Student: How does an antibody grip a site where charged side chains sit among greasy ones, spread over helices and loops? My target is a phage tail assembly protein from Acetobacter.

The target sequence is: MTTDQKSILNDPRVTNNADGTVSVTLSKPVSLTTDGEVLTSIQLGPLNGKAMVDMINYTREGDRMASIIQSSSGIVGPKGDALIKELSGYDFLLLSEVASTFLGSGQTTGQ

The starting antibody Fv is: VH: QVQLVQSGAEVKKPGSSVKVSCKASGGSFDASRIHWVRQAPGQGLEWIGRIFPGLGSTNYNQKFKGRATITADKSTSTAYMELSSLRSEDTAVYYCARHPFFDDSGTDYWGQGTLVTVSS VL: QIQLTQSPSSLSASVGDRVTITCSASSSVLFLYWYQQKPGKAPKAWIYYAKNLASGVPSRFSGSGSGTDYTLTISSLQPEDFATYYCQQYNWQTRTFGGGTKVEIK

Computed backbone of the complex, before any changes:
């Protein structure tokens, strides 16, 4: 029995990149603009001190998860807001779980 | 209304295994993380691991890696924790706890606890 | 891996006393919680995100701190506050508990 193999980083939708970033294949493509920019995958990476400061200023868990998805992907500002709005509920959960692995394994850099 | 009901107390011999269940009602089981925490008599709280049932992902305290197995059955809204190669030091009350992902008021919900006694 | 050290491990105080419990982390924590546990009962979330009282927690309780050093304060101890208090860090992946502080009422 290989029950330890259920880490999100072993999920078929998740690709562990050589540089330590993680790519997530979306179940539903996301359009960020009316000009046809469409995302089918999101690359997530380590969080810096600013990302941690921004995230801790939210009080609701969902807002904090949205914040780390934006910061980890580098898709921020109005584009990041559009991403969060257009993600399916399933893809939001998946991205949040993957992004949170950078909290558990890397710890904040602290300032 | 969120409730977590755990299986009953167990007495086990050293070297055996125990599997404790935690049935959740209310709220979304798939969108919650279910944590397992134990407390030996007169001692503090010790985290064992957790599962995110919607994705099936798990994390374990390294102390228990190789001995603890956490699973979930979404069709019955039930989480399980199995601990193998039991020793007397594993005598404890085992709790499940649920941290709701989308209903964040800072409150989490705990089961009533399951006493596991390991004696020769 | 973050370790949490609570101080004191136990204390005895009179009704009306001001009580302060500290929690020191080995490195900066992301989310700091306090739990109250009464004998024979499961722990209850008491303070979340260092300073926010959980629903139903009396206003005589407060939390403060950031980074590595956190406190729980009871401004005027009541008989029902007899319990063990635990600090806990949570980062959505793992949890770490402090050793607990047992509060006894004289």
């Amino acid at each position: 029995m290989t029950t330890d193999q259920k880490s999100i980083l072993n999920d078929p939708r998740v690709t562990n990149n050589a540089d330590g970033t993680v790519s997530v294949t979306l179940s539903k493509p996301v359009s960020l603009t009316t000009d046809g920019e469409v995302l089918t995958s999101i690359q997530l990476g380590p969080l810096n001190g600013k990302a941690m400061v921004d995230m801790i200023n939210y009080t609701r868990e969902g807002d904090r998860m949205a914040s780390i998805i934006q910061s980890s992907s580098g898709i921020v500002g109005p584009k990041g807001d559009a991403l969060i709005k257009e993600l399916s509920g399933y893809d939001f959960l998946l991205l949040s779980e993957v992004a949170s692995t950078f909290l558990g394994s890397g710890q904040t850099t602290g300032q | 209304q969120v409730q977590l009901v755990q299986s009953g107390a167990e007495v086990k011999k050293p070297g055996s295994s125990v599997k404790v269940s935690c049935k959740a009602s209310g709220g979304s089981f798939d969108a919650s993380r279910i944590h397992w925490v134990r407390q030996a008599p007169g001692q503090g709280l010790e985290w064992i691991g957790r599962i995110f049932p919607g994705l099936g992902s798990t994390n374990y305290n390294q102390k228990f890696k190789g001995r603890a197995t956490i699973t979930a059955d979404k069709s019955t809204s039930t989480a399980y924790m199995e601990l193998s190669s039991l020793r007397s030091e594993d005598t404890a009350v085992y709790y499940c706890a649920r941290h709701p992902f989308f209903d964040d008021s800072g409150t989490d919900y705990w089961g009533q606890g399951t006493l596991v006694t390991v004696s020769s | 891996q973050i370790q949490l050290t609570q101080s004191p491990s136990s204390l005895s105080a009179s009704v009306g006393d001001r009580v302060t419990i500290t929690c020191s982390a080995s490195s900066s924590v992301l989310f700091l919680y306090w739990y109250q546990q009464k004998p024979g009962k499961a722990p209850k979330a008491w303070i979340y995100y260092a300073k926010n009282l959980a629903s139903g927690v009396p206003s005589r309780f407060s939390g403060s701190g950031s980074g590595t050093d956190y406190t729980l304060t009871i401004s005027s101890l009541q008989p029902e506050d007899f319990a063990t208090y635990y600090c806990q860090q949570y980062n959505w992946q793992t949890r770490t508990f402090g050793g607990g502080t047992k509060v006894e009422i004289k």

Tutor: It has to cover the nonpolar surface while giving buried polar groups partners in place of water. All structures and outcomes here are computer predictions, not measurements. Numbering runs sequentially along each chain.

At the start, VH Arg33, Arg50 and Ser57 converge on target Glu97, while VH Phe52 and Leu55 cover nearby leucines. VL meets a stretch that includes target Met55, Glu61 and Arg64.

Student: What does the replacement VH G56D do in CDR-H2?

Tutor: It is predicted to be neutral. The glycine only grazes target Lys6, whereas aspartate forms a salt bridge with it. Elsewhere, VL Gln93 loses contact with target Thr101. The new charge pair may only repay the cost of shedding water. The starting design stays as the baseline, the best so far, on which the next step builds.

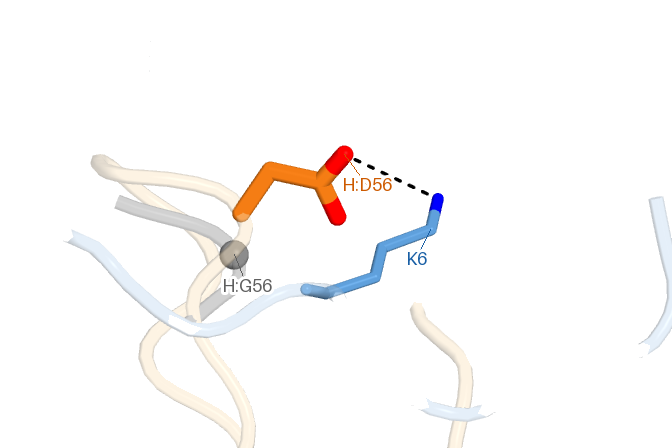
VH G56D beside target Lys6, with the old side chain gray, the new one orange and target residues blue. Throughout, dashed lines are the polar contacts of just the one model drawn; the text goes by what most predictions agree on, which may be fewer bonds.

Student: What about VH S57M together with VH F102V?

Tutor: Computed binding goes down. In CDR-H2, methionine lies against target Lys6, Ser7 and Ile8 but gives up serine's hydrogen bond to Glu97. In CDR-H3, phenylalanine rests on target Phe92, while the shorter valine finds no lasting partner. Either loss could matter, and neither replacement is kept.

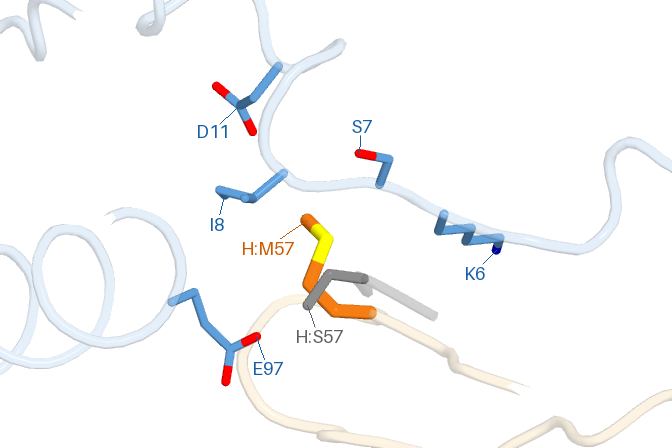
VH S57M with target Lys6, Ser7, Ile8 and Glu97.

Student: And VH H99Y with VL L30S?

Tutor: The modelled interface deteriorates sharply. In the baseline, VH His99 in CDR-H3 brushes target Glu61, and VL Leu30 in CDR-L1 nestles against target Met52, Met55 and Leu103. The variant cannot be placed reliably. Serine probably covers that greasy patch poorly, but the larger tyrosine may share the blame.

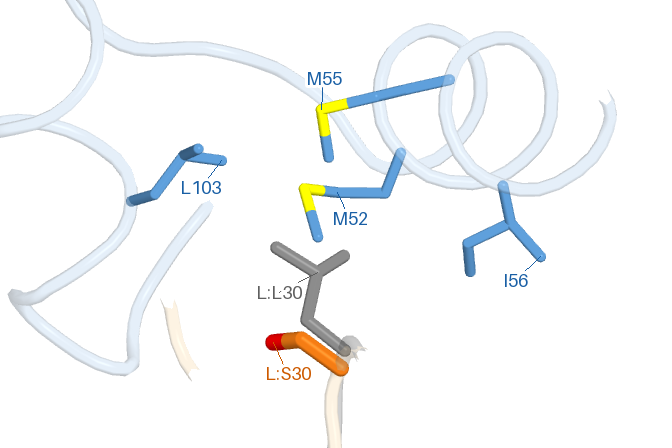
VL L30S with target Met52, Met55, Ile56 and Leu103.

Student: How does VH S57L fare alone?

Tutor: It is predicted to bind much more weakly, with no dependable pose. Serine touches target Ile8 and hydrogen bonds to Glu97. Leucine has no hydroxyl to offer and adds branched bulk, which suggests that this spot needs something small and polar.

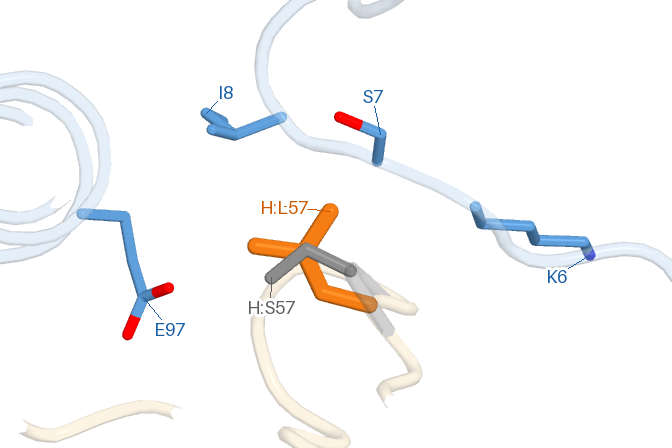
VH S57L with target Lys6, Ser7, Ile8 and Glu97.

Student: What happens with VL Y90V in CDR-L3?

Tutor: This step is predicted to be deleterious. The tyrosine makes only glancing contact with target Glu61, and the variant's placement is uncertain, so the contacts do not explain the result. The ring might help support its own loop.

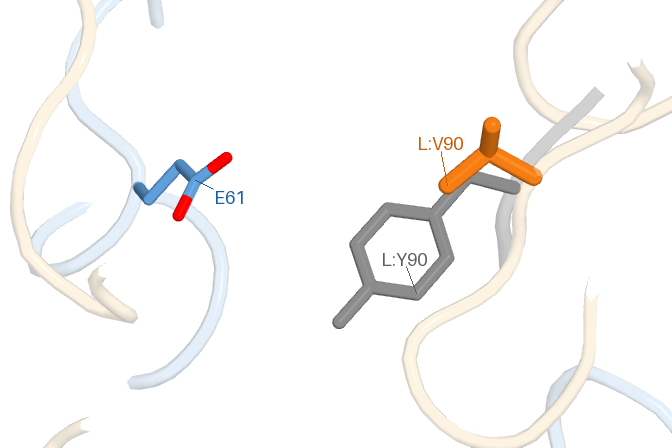
VL Y90V with target Glu61.

Student: And VL W92K, in the same loop?

Tutor: Computed binding goes up, and this becomes the baseline. Tryptophan hydrogen bonds to target Glu61 and leans on residues including Arg64, Met65 and Ile68. With lysine, the pose shifts. The new residue lies along target Thr101, Gly104 and Ser105, pairs backbone to backbone with Leu103, and hydrogen bonds to Thr108 and the Gly106 backbone.

Meanwhile, VL Phe31 trades target Arg64 for Ile56 and Leu103. A flexible chain with a polar tip seems to suit the target's loop, though the rearrangement may contribute too.

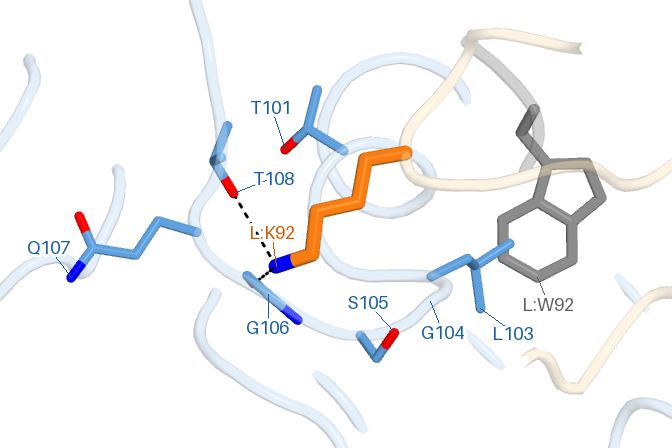
VL W92K with target Thr101 and Leu103 through Thr108, the old binder overlaid on the new pose.

Student: What does VH F102R do from there?

Tutor: It is predicted to be strongly deleterious. In this baseline, the CDR-H3 phenylalanine sits against target Met65 and Ser100. Arginine yields no trustworthy pose, plausibly because it brings a charge to a place suited to a nonpolar ring.

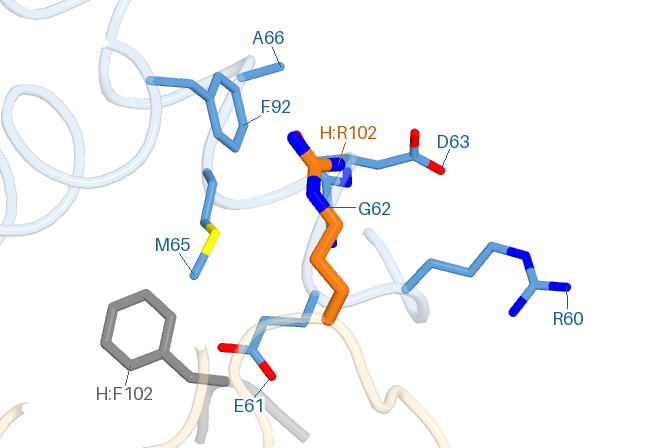
VH F102R overlaid on the earlier design's pose, with target Glu61, Met65 and Phe92.

Student: How about VH R33K with VH N59R?

Tutor: Computed binding falls steeply, and the variant has no well-defined placement. VH Arg33 in CDR-H1 forms salt bridges with target Glu61 and Glu97, while VH Asn59 in CDR-H2 hardly reaches target Asp4. Lysine keeps the charge but may not span the glutamates as arginine's broad tip does. The added arginine at VH 59 could also interfere.

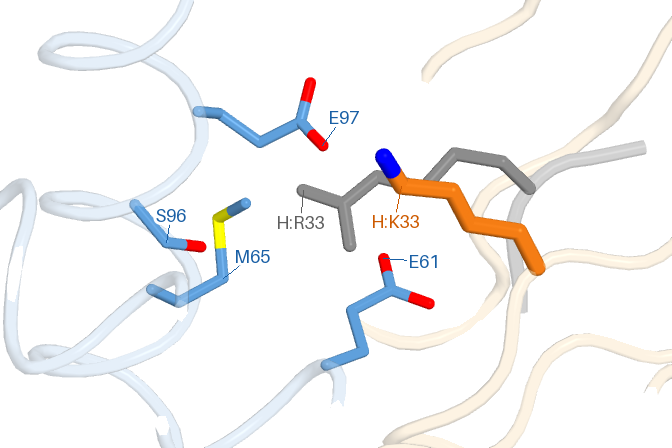
VH R33K with target Glu61, Met65, Ser96 and Glu97.

Student: What comes of VH R50N plus VH S57Y?

Tutor: The pair is predicted to bind far more weakly. Both original CDR-H2 residues hold target Glu97, arginine by a salt bridge and serine by a hydrogen bond. The new contacts are uncertain, but asparagine is short and uncharged and tyrosine is bulky, so the glutamate probably loses its partners.

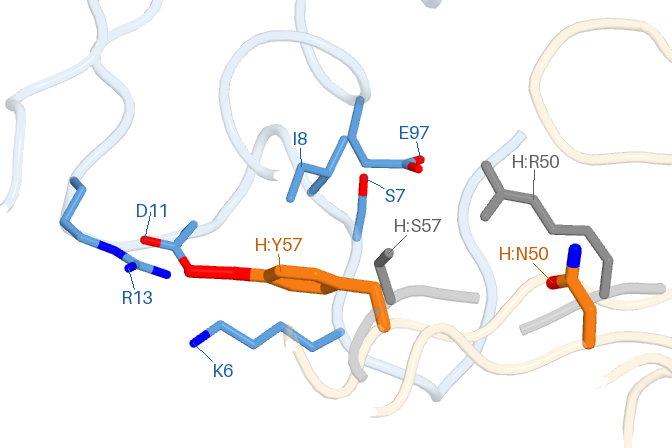
VH S57Y and R50N with target Lys6, Ile8, Arg13 and Glu97.

Student: And VH L55R?

Tutor: The modelled interface deteriorates badly, leaving no credible pose. This CDR-H2 leucine fits against target Tyr90, Leu94 and Glu97. Although a glutamate is close, the spot appears to call for nonpolar packing more than another positive charge.

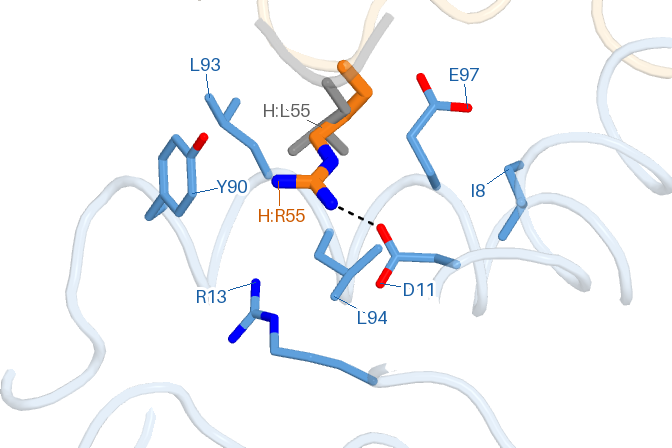
VH L55R with target Ile8, Arg13, Tyr90, Leu94 and Glu97.

Student: What does VH S57D give?

Tutor: A large drop in computed binding. Serine can donate a hydrogen bond to target Glu97, whereas aspartate would bring a negative charge up to it. Repulsion is an inference, since the variant's position is unresolved. Together, the replacements at VH 57 point to a small, uncharged donor.

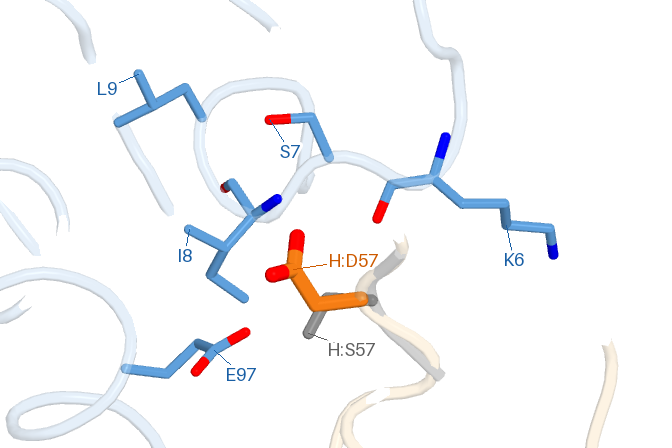
VH S57D overlaid on the earlier design's pose, with target Lys6, Ile8 and Glu97.

Student: Suppose the step is VH F52R with VL Y49D?

Tutor: It is predicted to bind more weakly. In CDR-H2, phenylalanine covers target Leu93 and Glu97, and arginine keeps the Leu93 contact while forming a salt bridge with Glu97. In CDR-L2, tyrosine touches target Ile56 and hydrogen bonds to Arg64, whereas aspartate offers only a salt bridge to Arg64.

The pose shifts, and VH Arg33 loses its own bridge to target Glu97. The new charge pairs apparently do not repay what is given up, so the baseline stands.

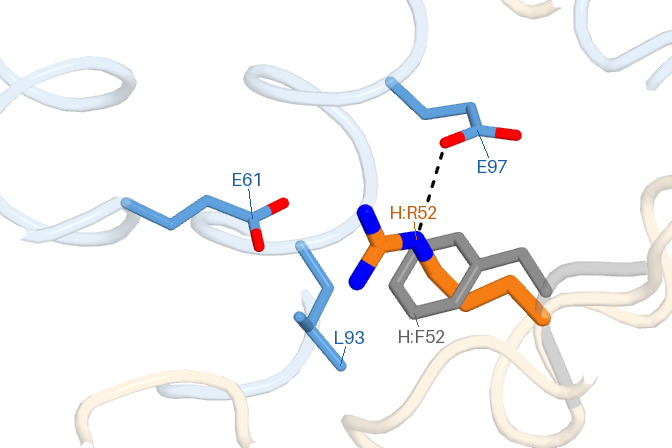
VH F52R with target Glu61, Leu93 and Glu97.

Student: What about VH R33Y with VH D103E?

Tutor: This is predicted to be highly deleterious, and no reliable arrangement emerges. Tyrosine cannot reproduce arginine's salt bridges to target Glu61 and Glu97. VH Asp103 in CDR-H3 only skims target Arg64, making the lost arginine the likelier cause, though it is not changed alone.

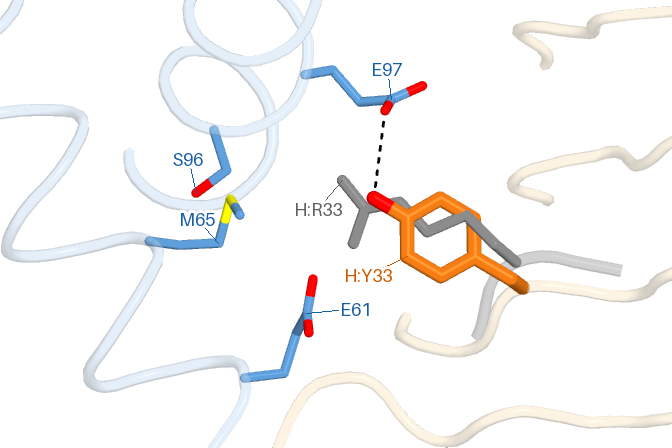
VH R33Y with target Glu61, Met65, Ser96 and Glu97.

Student: And VH A31T with VH G54L?

Tutor: The modelled interface improves, and both replacements join the baseline. Neither original residue has a persistent target contact. Now threonine in CDR-H1 meets target Leu93, and leucine in CDR-H2 settles against target Tyr90 and Leu93. VH Thr58 also gains a hydrogen bond to the backbone of target Lys6. Wider coverage of the helix's nonpolar face probably helps, but the credit belongs to the pair.

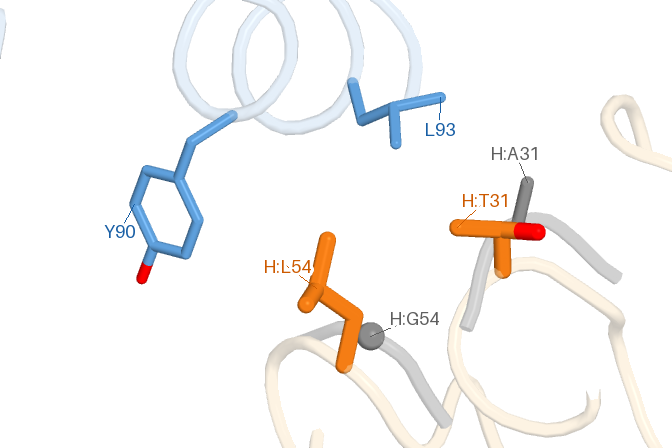
VH G54L and A31T with target Tyr90 and Leu93.

Student: How does VH F52Y with VL S28G fare?

Tutor: Computed binding goes down a long way, so the baseline is unchanged. VH Phe52 lies over target Leu93 and Glu97, and VL Ser28 in CDR-L1 hydrogen bonds through its backbone to target Ser105. With no clear pose, the cause stays open: tyrosine's hydroxyl might crowd the interface, or glycine might loosen its loop.

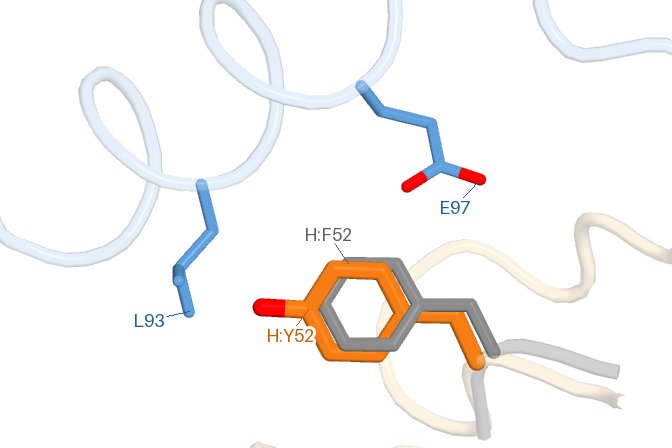
VH F52Y with target Leu93 and Glu97.

Student: Which design ranks highest overall?

Tutor: The one carrying VL W92K, VH A31T and VH G54L. It is predicted to bind much more tightly than the start, with moderate confidence in its modelled interface.

Its sequence is: VH: QVQLVQSGAEVKKPGSSVKVSCKASGGSFDTSRIHWVRQAPGQGLEWIGRIFPLLGSTNYNQKFKGRATITADKSTSTAYMELSSLRSEDTAVYYCARHPFFDDSGTDYWGQGTLVTVSS VL: QIQLTQSPSSLSASVGDRVTITCSASSSVLFLYWYQQKPGKAPKAWIYYAKNLASGVPSRFSGSGSGTDYTLTISSLQPEDFATYYCQQYNKQTRTFGGGTKVEIK

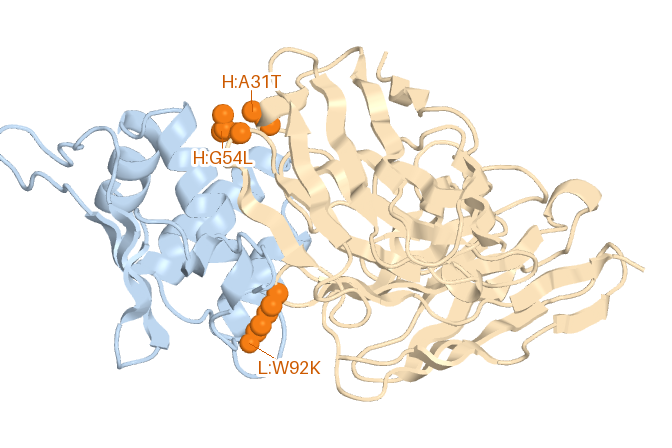
The whole final complex, with the target pale blue, the binder pale orange and side chains that differ from the start as orange spheres.

Student: So what does this target want from a binder?

Tutor: The predictions favor surrounding target Glu97 with arginines at VH 33 and 50 and a small hydrogen-bond donor, serine, at VH 57. Beside these, VH Phe52, Leu54 and Leu55, joined by Thr31, cover the nonpolar face formed by target Tyr90, Leu93 and Leu94. VH Phe102 supplies a ring against target Met65, Ile68 and Leu103.

In VL, they favor lysine over tryptophan at 92, along the target's loop from Leu103 to Gly106. They also favor keeping VL Leu30 against target Met52, VL Tyr49 against target Ile56 and Arg64, and VL Tyr90 against target Leu103. Several of these preferences rest on paired replacements and are less certain.

They argue against bulk or negative charge at VH 57, removing the arginines around target Glu97, and trading nonpolar packing at VH 52, 55 or 102 for a charge, even where a salt bridge is within reach.